Reshaping a nanobody against a STAS domain-containing protein

A serine at the start of a helix marked the centre of this site on the target, a STAS domain-containing protein. The starting nanobody reached it with both CDR1 and CDR3. Nothing here was measured: all structures and outcomes were computed.

Target sequence: MDQEGQDPTFTATGAVDGDRVVVTVTGEVDMSTAGALFETATPERITGATIDLRAVTFFDSAAIHTLIRLAERYPETLEVIPSERVRRVLDISGLGGQPWLRSH

Starting nanobody, numbered sequentially rather than by an antibody scheme: QVKLQESGGGLVQPGGSLRLSCASSVPLFNFVSTGWYRQAPGKQRELVAGIFINGKTNYADSVKGRFTISRDDAKNTVFLQMNSLTTEDTAVYYCNALRIRRSEPYEYWGQGTQVTVSS

This is the structural model for those sequences.
Amino acid sequence: MDQEGQDPTFTATGAVDGDRVVVTVTGEVDMSTAGALFETATPERITGATIDLRAVTFFDSAAIHTLIRLAERYPETLEVIPSERVRRVLDISGLGGQPWLRSH
Amino acid sequence: QVKLQESGGGLVQPGGSLRLSCASSVPLFNFVSTGWYRQAPGKQRELVAGIFINGKTNYADSVKGRFTISRDDAKNTVFLQMNSLTTEDTAVYYCNALRIRRSEPYEYWGQGTQVTVSS
């Protein structure tokens, strides 16, 4: 049971391509859903990840913390594709200049 | 309910040191940034030091090399080590934290702790 009940439309779908995973995320990323994002982005035998956040509607500090954990897991091989909203929030959070954050 | 409580202020002679603490009622990873501001009588509140969720820090030019911000996630506490104090450091020091909820920023402030540097 989802304790928050605030994001019935959240999805995180991983597609493995060689030694990378591409994770497409929709909906709200918060404390109740960020764990699923992390698990989807960290399957065995993967050395890099692309996190596509262009369809994310909202996210919070737990989502941001999860991105930081992913950057630690993939220190040279993480890519995050933000929407304008996600980029704005990352800028406010002091993370707009991170090397894993794509400028698109 | 988020609460921030400062401690460690007091009276110190020029050249002395103090360590300020800011205890949070919630784990520090709930904040994308935490930090310290100060306000001297008749002056505007100014940023002293900040620390982001990824560990990066920033400092006002007037305190660089003398002050160090740090965090202890196990204790839910942010620290400001203040060395080589001068009378210009006399102020009320405030803890500040920023949280993101549903893509919106929320700011929290402590009540302040007085630091007085005087002979």

That serine, target Ser61, formed hydrogen bonds with the backbones of binder Asn30 and Ile100. CDR2 lay against target His65, Ile68 and Ser93 through Leu95, while CDR3 followed the target loop around Phe59. Each candidate was built on, and compared with, the best design so far, called the baseline.

Predicted binding with F29Y/R102F worsened sharply. Binder Phe29 had rested on target His65, and binder Arg102 had lain against target Phe58 while forming a salt bridge with Glu28. Phenylalanine cannot pair with that acid, but the candidate could not be placed reliably, leaving the cause uncertain.

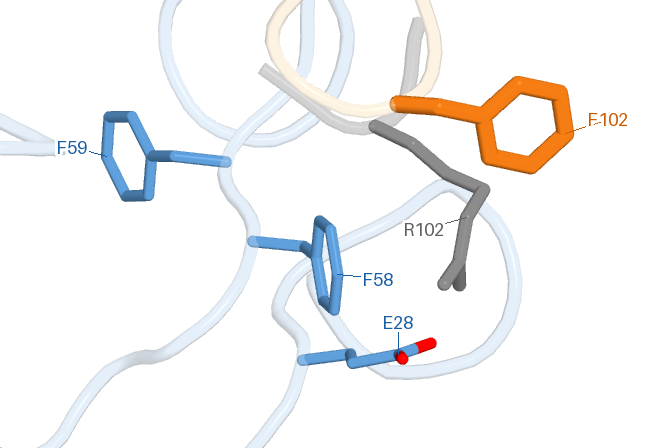
R102F near target Glu28, Phe58 and Phe59, with the old side chain gray, the new one orange and target residues blue. In every panel, a dashed line is a polar contact in that particular model; the discussion ignores those that don't recur across predictions.

With R102Y/S103R in place, the nanobody was predicted to bind far more loosely. Binder Ser103 had hydrogen-bonded to the backbone of target Phe59 through both its backbone and its hydroxyl. No dependable pose emerged, though losing that hydroxyl along with the neighbouring salt bridge may have unsettled CDR3.

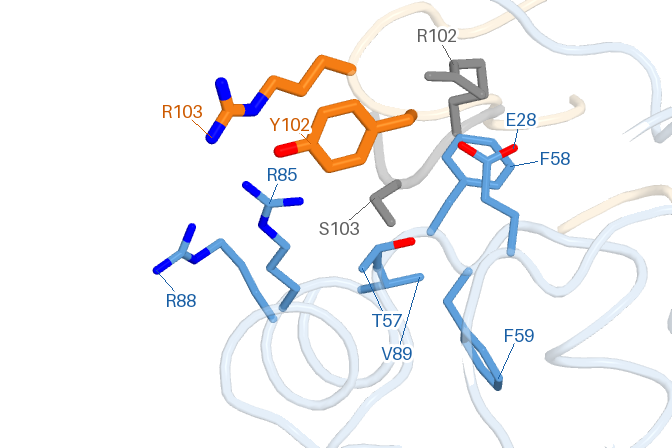
R102Y/S103R near target Glu28, Phe58, Phe59 and Arg85.

I'd call S33F/K56R a predicted winner for binding, and it became the baseline. Binder Lys56 had made no lasting contact, whereas arginine hydrogen-bonded to the backbone of target Gly94, a job suited to its longer reach and guanidinium donors. Binder position 33 had no steady contact before or after. The new bond was the likelier explanation, but the changes were never separated.

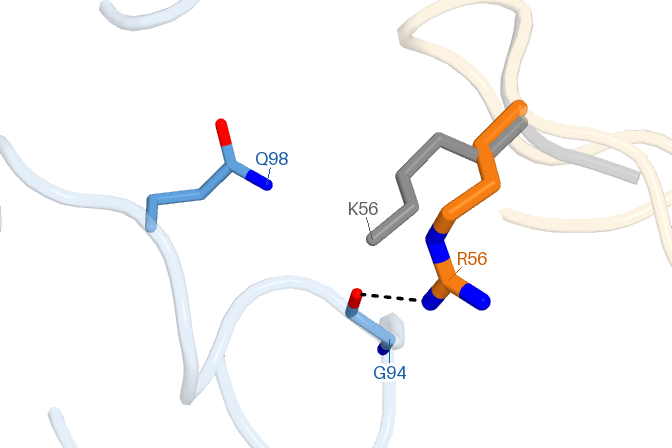
K56R near target Gly94 and Gln98.

The short version for F52D/R56Y/R101T: much worse predicted binding. Binder Phe52 had covered target Ser93 and Gly94, binder Arg56 had bonded to Gly94, and binder Arg101 had only grazed target Phe59 and Asp60. Burying a charge in place of a ring is usually costly, but without a trustworthy pose that remained a guess.

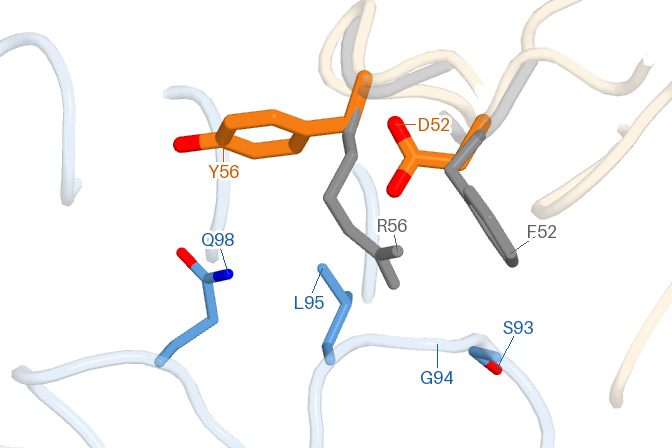
F52D/R56Y laid onto the earlier design's pose, near target Ser93, Gly94 and Leu95.

Modelled binding with R101K/R102G fell steeply. The lysine only brushed the target, much as its predecessor had. The glycine gave up the salt bridge to target Glu28 and most contact with Phe58, while binder Asn30 and Val32 lost their hold on target Ser61. New contacts from binder Phe29 and Ile53 did not compensate. The missing side chain and a floppier loop were plausible causes.

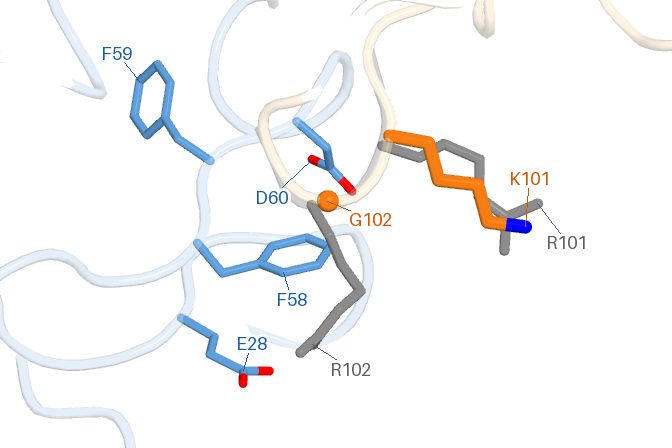
R101K/R102G near target Glu28, Phe58 and Asp60.

Once N30L/F31L/R99Q was introduced, the nanobody was predicted to bind more tightly, and this candidate became the baseline. Binder Leu30 kept the backbone bond to target Ser61 and added packing against Met31 and Ala62, a nonpolar patch that probably suited leucine better than asparagine. Binder Phe29 also reached target Met31, and binder Ile53 reached target Ile64. Binder position 31 still lacked steady contact and 99 still only skimmed Ser61, though either change could have helped indirectly.

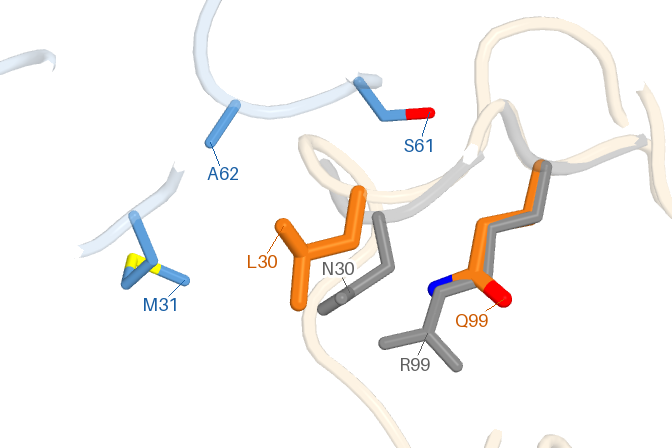
N30L/R99Q near target Met31, Ser61 and Ala62.

I'd call F29T/S103M a loser for predicted binding. The smaller binder Thr29 kept target His65 but lost Met31. Binder Met103 settled against target Phe58, Phe59, Arg85 and Val89, but the hydrogen bonds to Phe59 disappeared, as did binder Arg102's salt bridge. The added packing apparently fell short of repaying those losses.

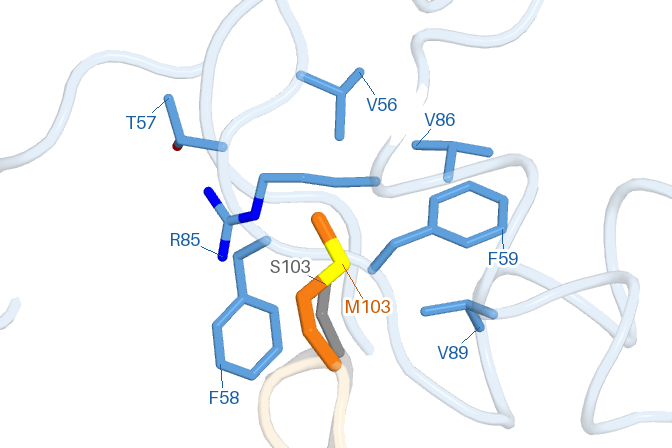
S103M near target Phe58, Phe59, Arg85 and Val89.

The short version for F29Y/S103W: likely no change in computed binding, so the baseline stayed. Binder Trp103 spread across target Val56 through Phe59, Arg85 and Val86. It kept the backbone pairing with Phe59 and added hydrogen bonds to target Thr57 and Arg88, while binder Glu104 formed a salt bridge with Arg88. However, binder Arg102 lost its own bridge, and binder Tyr29 touched target His65 but not Met31. Gains and losses seemed to cancel.

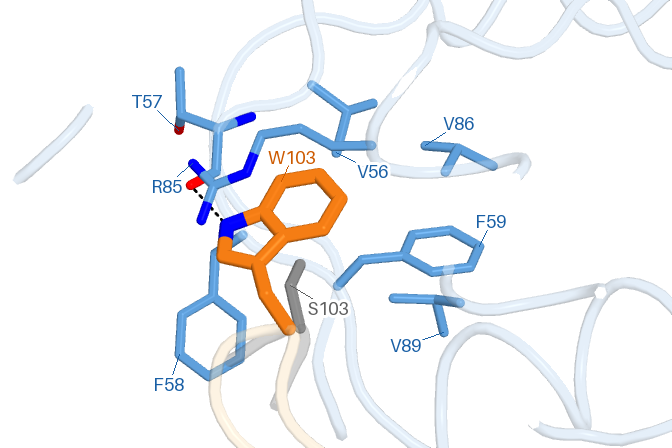
S103W near target Thr57, Phe58, Phe59 and Arg85.

Expected binding with N54Y/R56P/I100V worsened greatly. Binder Val100 preserved the isoleucine's contacts, and binder Tyr54 added target Gln98 to the existing Ile68 and Leu95. Binder Pro56, however, lost the bond to target Gly94, and binder Ile53 slipped off target His65. Proline may have distorted CDR2, although the other changes could not be cleared.

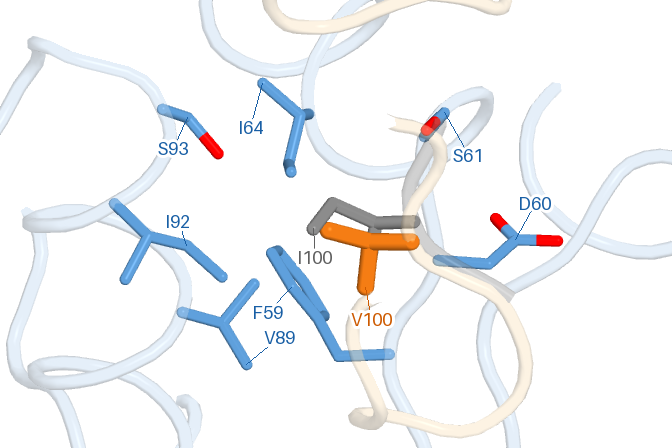
I100V near target Asp60, Ser61, Ile64 and Val89.

Carrying L30F/N54W/P105M, the nanobody was modelled as binding far more loosely. Binder Phe30 lost target Ala62, while binder Met105 met target Ile92 as proline had. Binder Trp54 gained contact with target Gly94, but binder Phe52 and Arg56 lost theirs, and binder Ile53 left target Ile64. The bulky indole may have displaced its neighbours.

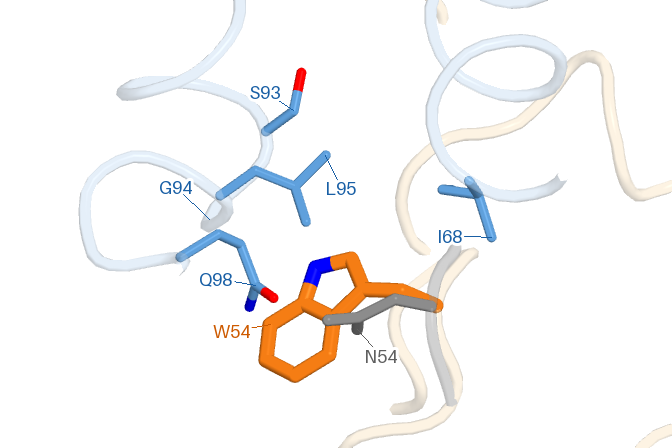
N54W near target Ile68, Gly94 and Leu95.

I'd call R56Y/P105M a heavy loser for predicted binding. Binder Met105 again stayed on target Ile92, but binder Tyr56 made no steady contact, and binder Phe29 lost target Met31. The missing bond to target Gly94 probably mattered, and removing proline's stiffness from CDR3 may have added to the cost.

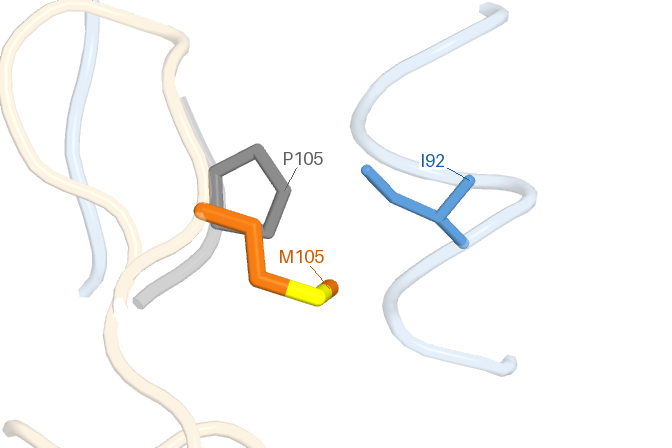
P105M beside target Ile92.

The short version for F52P/I100S: far weaker binding expected. Binder Ile100 had nestled among target Asp60, Ile64 and Val89, a largely nonpolar space that serine would fill poorly. Proline also removed the ring covering target Ser93 and Gly94. The resulting pose was too uncertain to apportion blame.

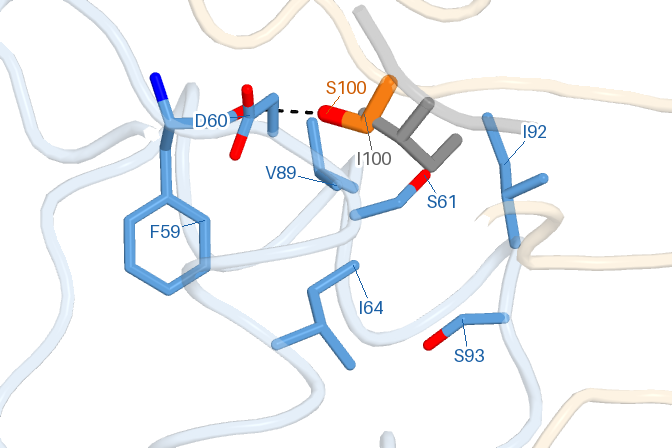
I100S near target Asp60, Ser61, Ile64 and Val89.

Computed binding with F52H/I100R dropped drastically, again with no reliable pose. Histidine offered a smaller, more polar ring, and arginine brought a long, charged side chain to the spot beside target Ile64 and Val89. Together with the previous candidate, this suggested that at least one of these binder positions needed nonpolar bulk.

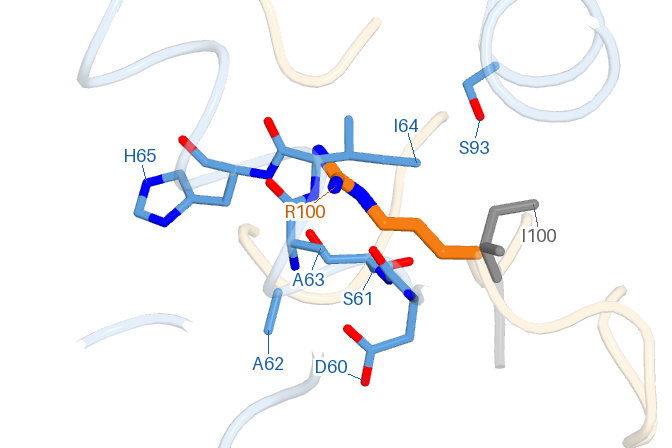
I100R laid onto the earlier design's pose, near target Asp60, Ser61 and Ile64.

With F29Y/L30Q/R56Y installed, the nanobody was predicted to bind more loosely. Binder Gln30 retained the backbone bond to target Ser61 but lost Met31 and Ala62, and binder Tyr29 also lost Met31. Binder Tyr56 merely grazed target Gln98 instead of bonding to Gly94. In effect, contacts gained in both earlier improvements were surrendered.

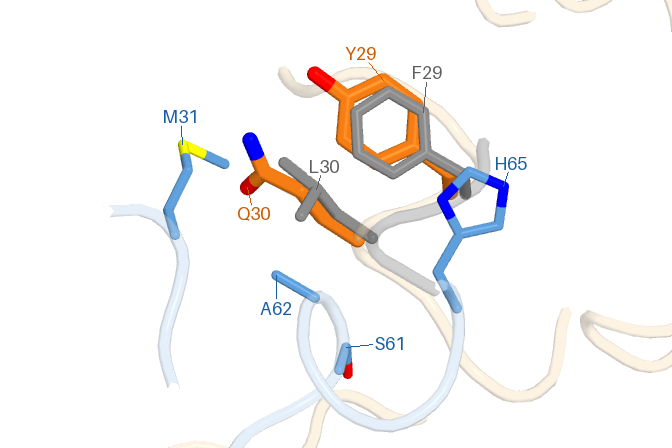
F29Y/L30Q near target Met31, Ser61, Ala62 and His65.

I'd call F29D/F52D/L98R a loser by a wide margin for modelled binding. Binder Asp29 traded its packing for a backbone bond to target His65, and binder Asp52 and Arg98 found no steady partners. Binder Val32 and Asn54 lost packing too, despite new contacts from binder Leu31 and Ile53. Charged side chains seemed poorly matched to surfaces that rings had covered.

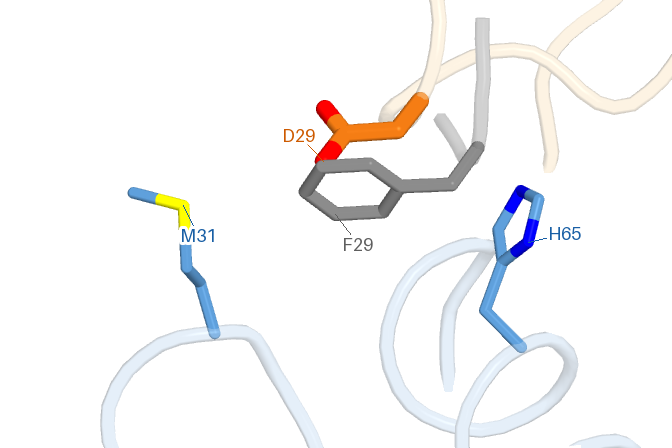
F29D near target Met31 and His65.

The short version for L30N/N54S: likely worse binding, by prediction. Restoring binder Asn30 kept the bond to target Ser61 but gave up Met31 and Ala62, and binder Phe29 left Met31 as well. The shorter binder Ser54 only brushed target Ile68 and Leu95. Thinner packing in either loop could have explained the decline.

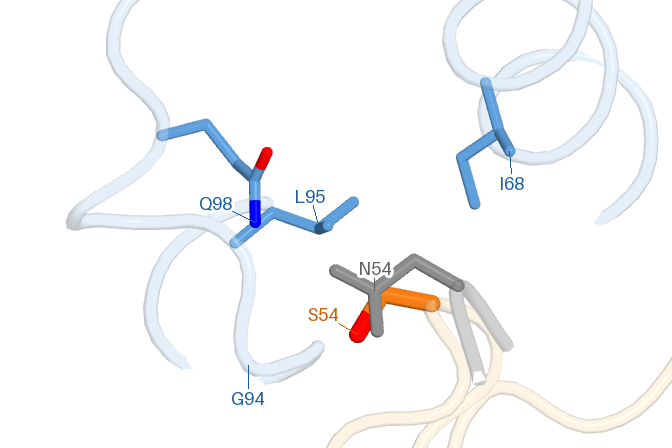
N54S near target Ile68, Gly94, Leu95 and Gln98.

The best design overall carried N30L/F31L/S33F/K56R/R99Q. It had a confidently modelled interface and was predicted to bind far better than the starting nanobody.

Final sequence: QVKLQESGGGLVQPGGSLRLSCASSVPLFLLVFTGWYRQAPGKQRELVAGIFINGRTNYADSVKGRFTISRDDAKNTVFLQMNSLTTEDTAVYYCNALQIRRSEPYEYWGQGTQVTVSS

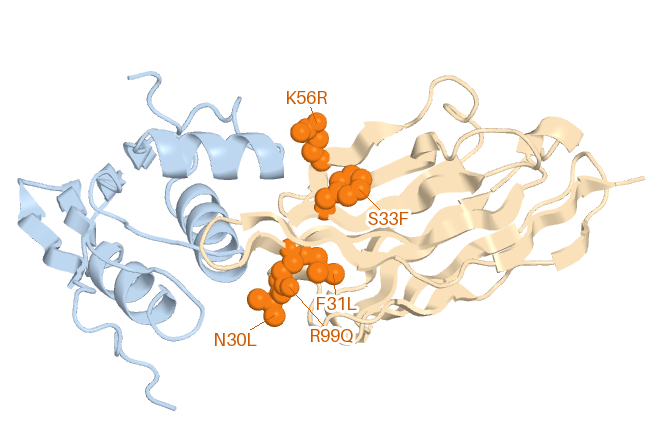
The whole final complex, with the target pale blue, the binder pale orange and side chains that differ from the start as orange spheres.

The predictions favored a binder whose backbone bonded to target Ser61 and Phe59, with well-fitted packing around those bonds. In CDR1, that meant Phe29 and Leu30 over target Met31, Ala62 and His65, with binder Val32 against target Ile64. In CDR2, it meant nonpolar Phe52 and Ile53, a medium-sized Asn54, and Arg56 reaching the backbone of target Gly94. In CDR3, it meant a branched nonpolar residue at 100, arginine at 102 facing target Glu28, and serine at 103, where tryptophan was tolerated in a candidate that kept the backbone pairing.

The predictions disfavored charge at binder positions 29, 52 and 100, small or polar substitutes for Phe52 and Ile100, polar residues at 30, large rings at 54, and replacing Arg56 or Arg102. Because changes always came in groups, these preferences were inferences. Across them, a larger side chain brought no predicted advantage when its new contacts came at the expense of existing hydrogen bonds or salt bridges.